Researcher: The target is an anti-sigma factor from Verrucomicrobiota: MASSDQHTVKPWLDAKLDFAPVVVDLASDGFPLVGGRLDYLDNRPVAALVYQRRKHFINVFAWPAESGTTGTTKTMTRQGYHLLHWVNSDINYWAVSDISDNELQTFKRSFEQQIPPH

The starting nanobody, numbered sequentially along its chain, is: QVQLVESGGGLVQAGGSLRLSCAASGSTSKILMMGWYRQAPGKERELVAAINILLDATYYADSVKGRFTISRDNAKNTVYLQMNSLKPEDTAVYYCAASLFTDTLRYWGQGTQVTVSS

The predicted pose of the binder on its target:
């Protein structure tokens, strides 16, 4: 689903998944939404959101975490990509991009501000 | 943009094995996920197996778990589907698919026929 409209992308993903992912446009923070797709991680379907940063892209994968799961943000680098993993409100997140680690952390903060309080 | 070319389909007796190959060309450095779908006559196309290239994570449909194995050759931009213990119900056109990091599209090969005779 190619759309910058979160109110188009969210219902489309909701219909394809067994949980309701957070879908927000972050254009006001410099990270416009490109759209969403269905992807597969952890032996299950997951939400994948695509954002743009200048000439680069950020992919956010989201899927349910075990209830009560907590942890610190974990970082890694693979094949020129920076990856952040965290859990918020019982949802696992991976953010994946070739932008700088500093910019990816800025993206994470902007994205998390849109997650409803638990 | 990517092009996907499947090979390895054919006719096999029930209980037999086949190995499908999918070679990717074009913008292969941007591939995030590759997978195999199948479509039997009169049915919707369904996901069979997928692998996330960056995280090396796999997914299998319940109907093929324990019988099919997806794998990849990093150097050749090629994924494989090893299909063992084949059943007549596995008869379908098998399609290779890919998702890129840079968009929300799903890219398809032209498909390869697999026919399992009883």
């Amino acid at each position: 689903m190619a759309s910058s409209d979160q109110h188009t992308v969210k219902p489309w993903l909701d219909a394809k998944l067994d949980f309701a992912p957070v879908v927000v446009d972050l254009a006001s923070d410099g990270f416009p939404l490109v759209g969403g797709r269905l992807d597969y991680l952890d032996n299950r379907p997951v939400a994948a959101l695509v954002y743009q940063r200048r000439k680069h892209f950020i992919n956010v994968f989201a899927w349910p975490a075990e209830s009560g799961t907590t942890g610190t943000t974990k970082t890694m680098t693979r094949q020129g990509y920076h990856l952040l993993h965290w859990v918020n409100s019982d949802i696992n997140y991976w953010a994946v991009s070739d932008i700088s680690d500093n910019e990816l952390q800025t993206f994470k903060r902007s994205f998390e501000q849109q997650i409803p309080p638990h | 943009q990517v092009q996907l070319v499947e090979s390895g389909g054919g006719l096999v007796q029930a209980g037999g094995s086949l190995r499908l190959s999918c070679a990717a060309s074009g913008s292969t450095s941007k591939i995030l996920m590759m997978g195999w779908y199948r479509q039997a006559p009169g049915k919707e196309r369904e996901l069979v197996a997928a692998i996330n290239i960056l995280l090396d994570a796999t997914y299998y449909a319940d109907s093929v778990k324990g019988r099919f194995t997806i794998s990849r050759d990093n150097a050749k931009n090629t994924v494989y589907l090893q299909m063992n213990s084949l059943k007549p119900e596995d008869t379908a056109v098998y399609y290779c698919a890919a998702s890129l990091f840079t968009d929300t599209l799903r890219y398809w090969g032209q498909g390869t026929q697999v026919t399992v005779s009883s």

Modeller: Every structure, gain, loss and neutral effect here is a computed estimate, not a measurement.

Researcher: What does L32K+T104D+R106K do? Binder L32 rests on target F61, T104 on target M1, G35, G36 and V50, and R106 hydrogen-bonds to the target's L38 backbone.

Modeller: It ranks far worse than the start, and the nanobody cannot be reliably placed. Putting charges against largely nonpolar surfaces is a plausible cause, though no substitution is isolated.

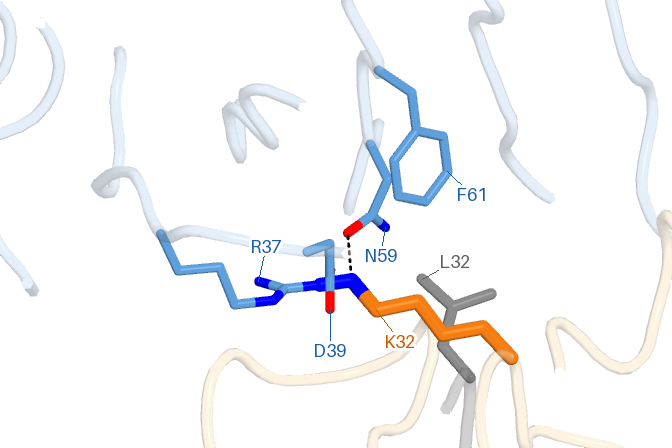
L32K, with the old side chain gray, the new one orange, and target R37, D39, N59 and F61 blue. Only one of the repeated predictions is pictured each time, with dashes for its possible hydrogen bonds; the text follows the consensus of the predictions, so the two can differ.

Researcher: And N52V, where the asparagine lies against target L41?

Modeller: That is a predicted loss. Valine still meets L41, but binder L54 and L55 lose some packing, suggesting that asparagine supports the shape of CDR2.

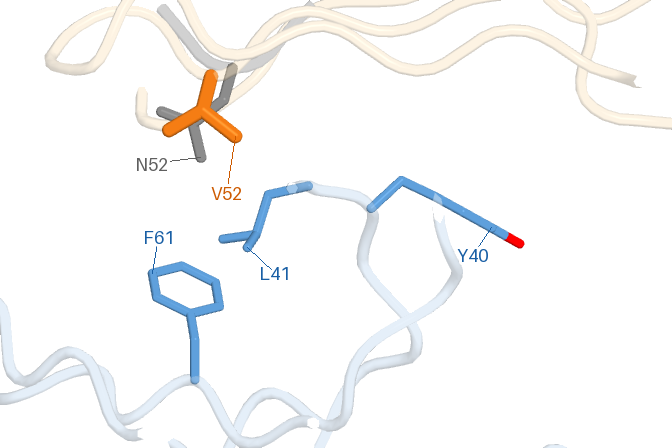
N52V beside target Y40, L41 and F61.

Researcher: What about T102M+T104H+R106L? The old residues contact target F57, the patch around G35, and the L38 backbone, respectively.

Modeller: It is computed to be strongly unfavorable. Methionine keeps target F57, but histidine loses G35 and G36, and leucine makes no lasting contact. Both losses may contribute.

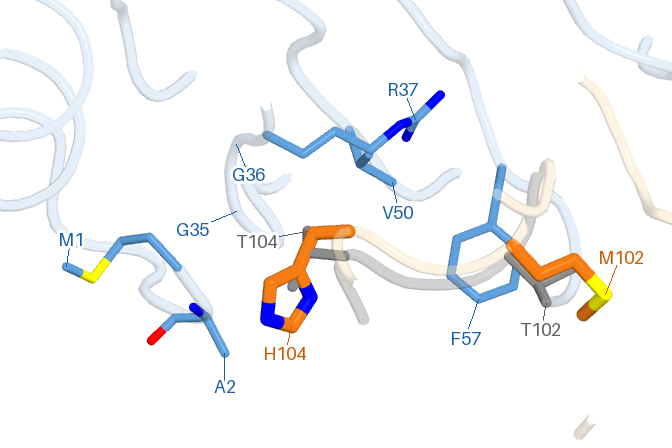
T104H and T102M with target M1, G35, G36, V50 and F57.

Researcher: R106Y alone replaces the arginine bonded to target L38. How does it fare?

Modeller: It is predicted to be neutral, so the start stays. Tyrosine keeps that hydrogen bond and leans on target R37, so either donor apparently serves.

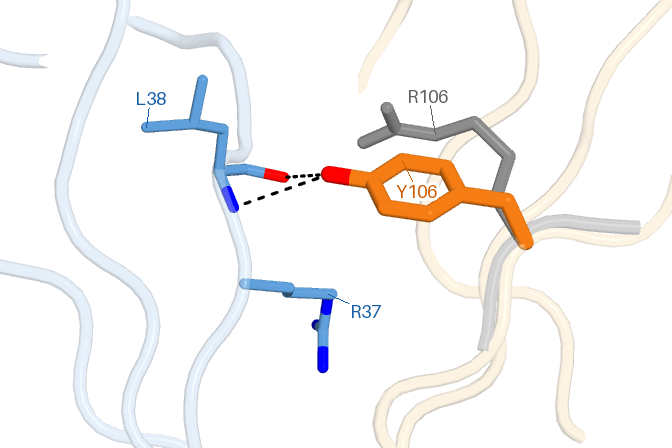
R106Y next to target R37 and L38.

Researcher: In L54I+T104E, the leucine sits against target R78, Y81 and L83, and the threonine against the G35 patch. What happens?

Modeller: The pair ranks far worse. Isoleucine loses target R78, including a backbone hydrogen bond, and glutamate reaches only target V50. The patch may disfavor charge, but either substitution could be responsible.

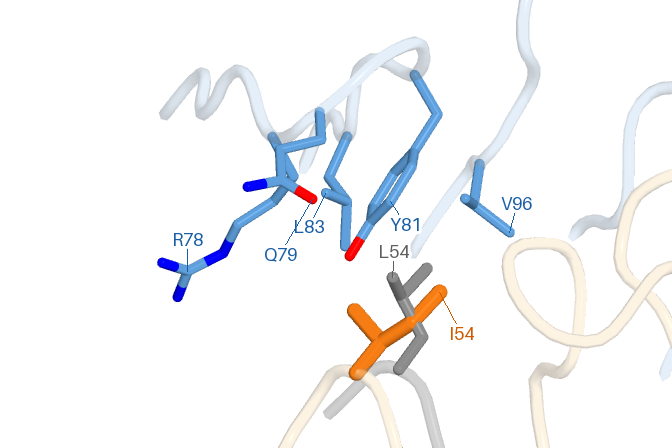
L54I among target R78, Y81 and L83.

Researcher: And A50S+F101W? The alanine grazes target Y40, while the phenylalanine nestles among target F57, N59, Y81, V96 and S97.

Modeller: A large loss is predicted. Serine stays marginal. Tryptophan hydrogen-bonds to target Y81 and reaches D98, but stops packing against N59, V96 and S97, perhaps because it is too bulky.

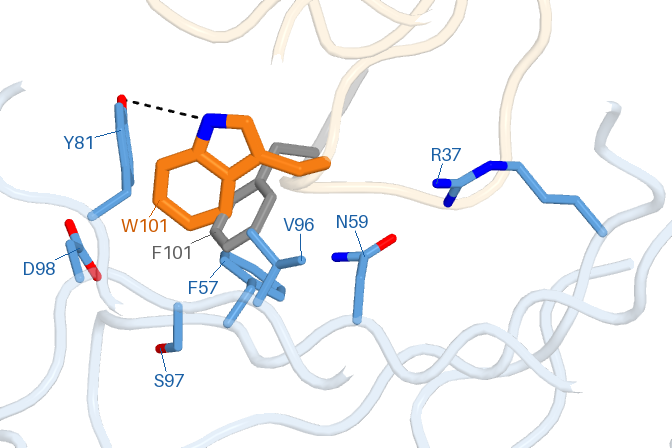
F101W with target F57, N59, Y81, V96 and D98.

Researcher: How about L54M+S99R+L100G? Binder L54 contacts target R78, Y81 and L83, and the other two only brush target R37.

Modeller: It is expected to hurt. Methionine packs against target Y81 and V96, and glycine has no stable partner. Arginine forms a salt bridge with target D39 but crowds R37, which loses its hydrogen bond with binder D103. Charge repulsion or a looser loop could outweigh the bridge.

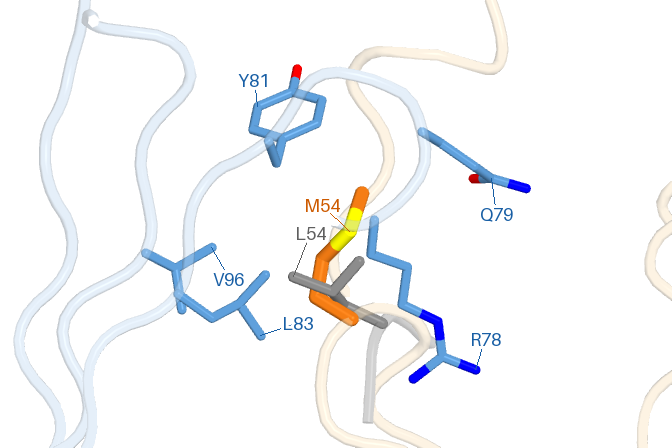
L54M near target R78, Y81, L83 and V96.

Researcher: M33R+F101V+D103T changes a methionine on target D39, the phenylalanine in the F57 and Y81 pocket, and an aspartate with a backbone hydrogen bond to target R37. What follows?

Modeller: It is predicted to be strongly deleterious. Arginine pairs with target D39, but valine packs only against Y81 and the R37 bond disappears. Valine may be too short for this pocket.

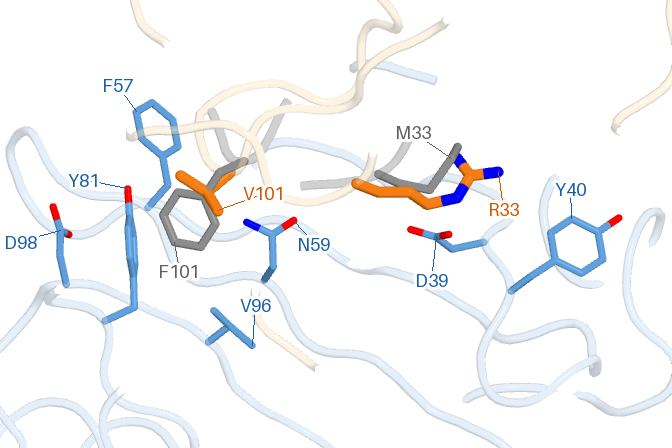
F101V and M33R with target D39, F57, N59 and Y81.

Researcher: What of L55I+A57L+F101L? Binder L55 touches target L41, L83 and W94, the alanine hardly reaches L41, and the phenylalanine occupies that same pocket.

Modeller: It ranks better and becomes the best design so far. Binder I55 meets target F61, W94 and V96, while L57 extends to target D42 and W63, and L101 retains target F57, N59 and Y81. Binder T58 also pairs its backbone with target D42 and N43. Closer CDR2 packing against aromatic residues may explain the gain, though the credit cannot be divided.

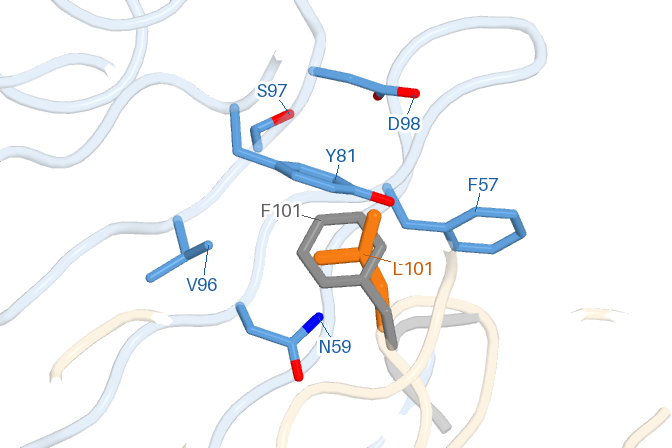
F101L amid target F57, N59, Y81 and V96.

Researcher: On that background, what does L54Y do? The leucine now touches target Q79 and Y81, with a backbone hydrogen bond to R78.

Modeller: It is a predicted gain and is carried forward. Tyrosine keeps the bond and spans target Y81 and L83, while binder L57 picks up target L41. The ring probably covers this nonpolar surface more fully.

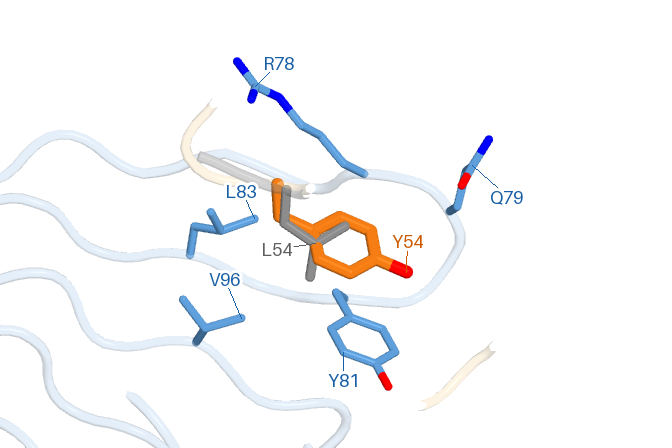
L54Y with target R78, Q79, Y81 and L83.

Researcher: And K30F+M33S? The lysine forms a salt bridge with target D98, and the methionine now only skims target D39.

Modeller: The pair is computed to be favorable, and both are kept. Neither new residue makes much contact, and the bridge goes, as do the links from binder S99 and R106 to target D39. The contacts don't explain this gain.

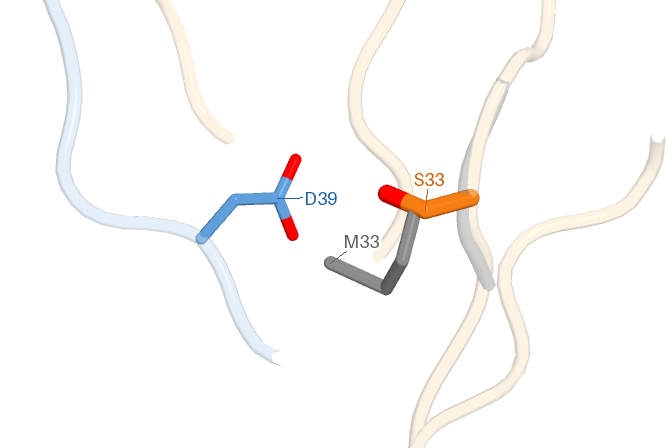
M33S beside target D39.

Researcher: L57N replaces the leucine lying on target L41, D42 and W63. How does it compare?

Modeller: It ranks worse than the best design so far. Asparagine keeps target L41 and hydrogen-bonds to the D42 backbone, but loses W63, and binder T58 loses its own D42 bond. Nonpolar bulk seems more useful here.

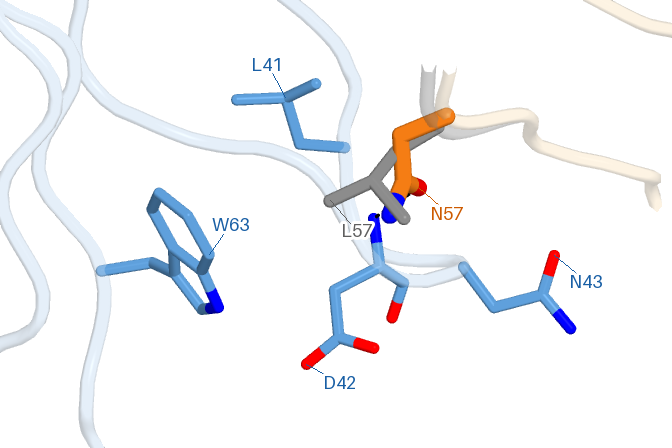
L57N with target L41, D42, N43 and W63.

Researcher: What about F30Y, where the phenylalanine just grazes target Y81 and D98?

Modeller: The ranking is essentially unchanged, so phenylalanine stays. Tyrosine is equally peripheral, which presumably leaves its hydroxyl little to do.

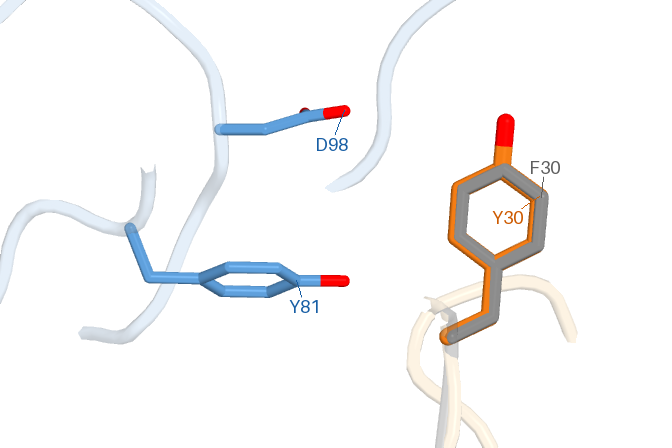
F30Y near target Y81 and D98.

Researcher: And Y59S? The tyrosine lies along target Y40, N43 and R44.

Modeller: It is predicted to be neutral and is not kept. Serine touches target Y40, L41 and N43 and hydrogen-bonds to the N43 and R44 backbones, possibly offsetting the missing ring.

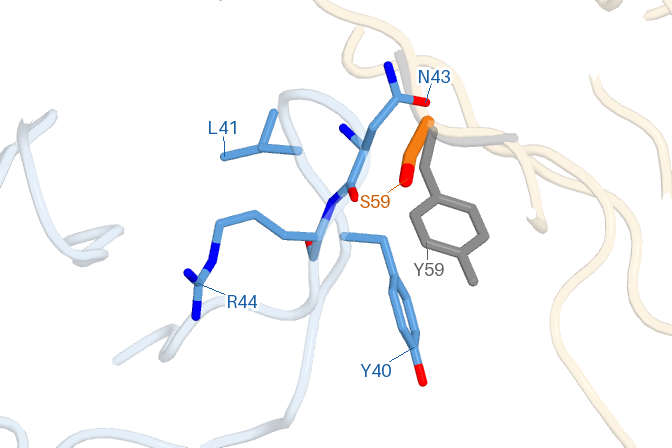
Y59S alongside target Y40, L41, N43 and R44.

Researcher: L32F+Y59W changes that tyrosine too, along with the leucine now on target N59, F61 and Y81. What is the result?

Modeller: It is expected to hurt considerably. Phenylalanine meets target F61 and V96, tryptophan keeps only N43, and binder S29 loses its hydrogen bond to target Y81. One or both larger side chains may disturb the fit.

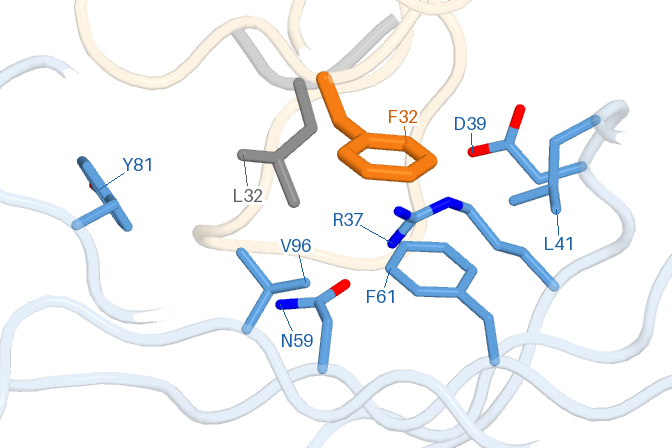
L32F among target N59, F61, Y81 and V96.

Researcher: How does Y54I+L101V+T104I fare? The tyrosine covers target Y81 and L83, the leucine target F57, I58, N59 and Y81, and the threonine the G35 patch.

Modeller: It gives a large predicted loss. Binder I54 keeps its partners and adds target V96, but V101 packs only against target Y81, and I104 loses target G36 and V50. An underfilled pocket is again plausible, though valine never appears alone.

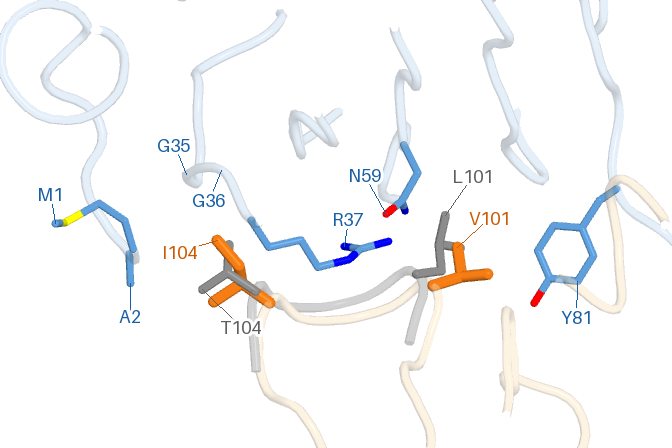
T104I and L101V with target M1, G35, G36, N59 and Y81.

Researcher: Which design is best overall?

Modeller: The one carrying K30F+M33S+L54Y+L55I+A57L+F101L, which ranks far better than the start and has a confidently predicted interface: QVQLVESGGGLVQAGGSLRLSCAASGSTSFILSMGWYRQAPGKERELVAAINIYIDLTYYADSVKGRFTISRDNAKNTVYLQMNSLKPEDTAVYYCAASLLTDTLRYWGQGTQVTVSS

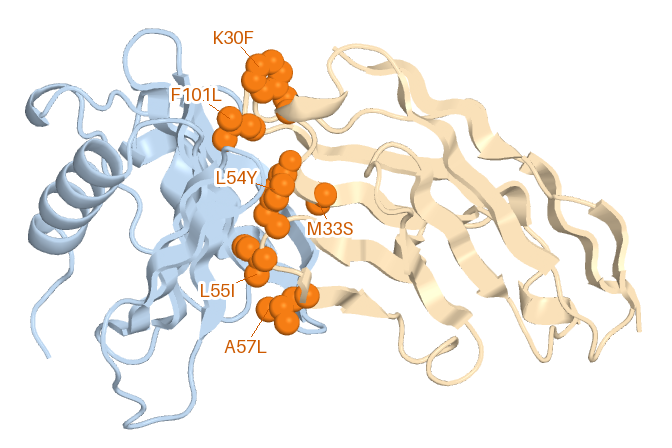
The final complex, with the target pale blue, the binder pale orange and the substituted side chains as orange spheres.

Researcher: So what does this target want from a binder?

Modeller: The predictions favor well-fitted nonpolar side chains over its strands. In the binder's CDR2, that means tyrosine at 54, isoleucine at 55 and leucine at 57, supported by N52 and by T58 pairing with the target's D42 and N43 backbone. Single substitutions back the choices at 52, 54 and 57.

Evidence from combined substitutions favors leucine at binder 32 and 101, a small uncharged threonine at 104, and keeping the hydrogen bond between D103 and target R37. Phenylalanine at 30 and serine at 33 are favored together, for unclear reasons. Position 59 accepts tyrosine or serine, and 106 accepts arginine or tyrosine as a donor to target L38.

The predictions disfavor valine at 52 and asparagine at 57. Less certainly, they also argue against charge at 32 or 104, extra bulk at 32 or 59, valine or tryptophan at 101, and salt bridges gained at the expense of packing and backbone hydrogen bonds.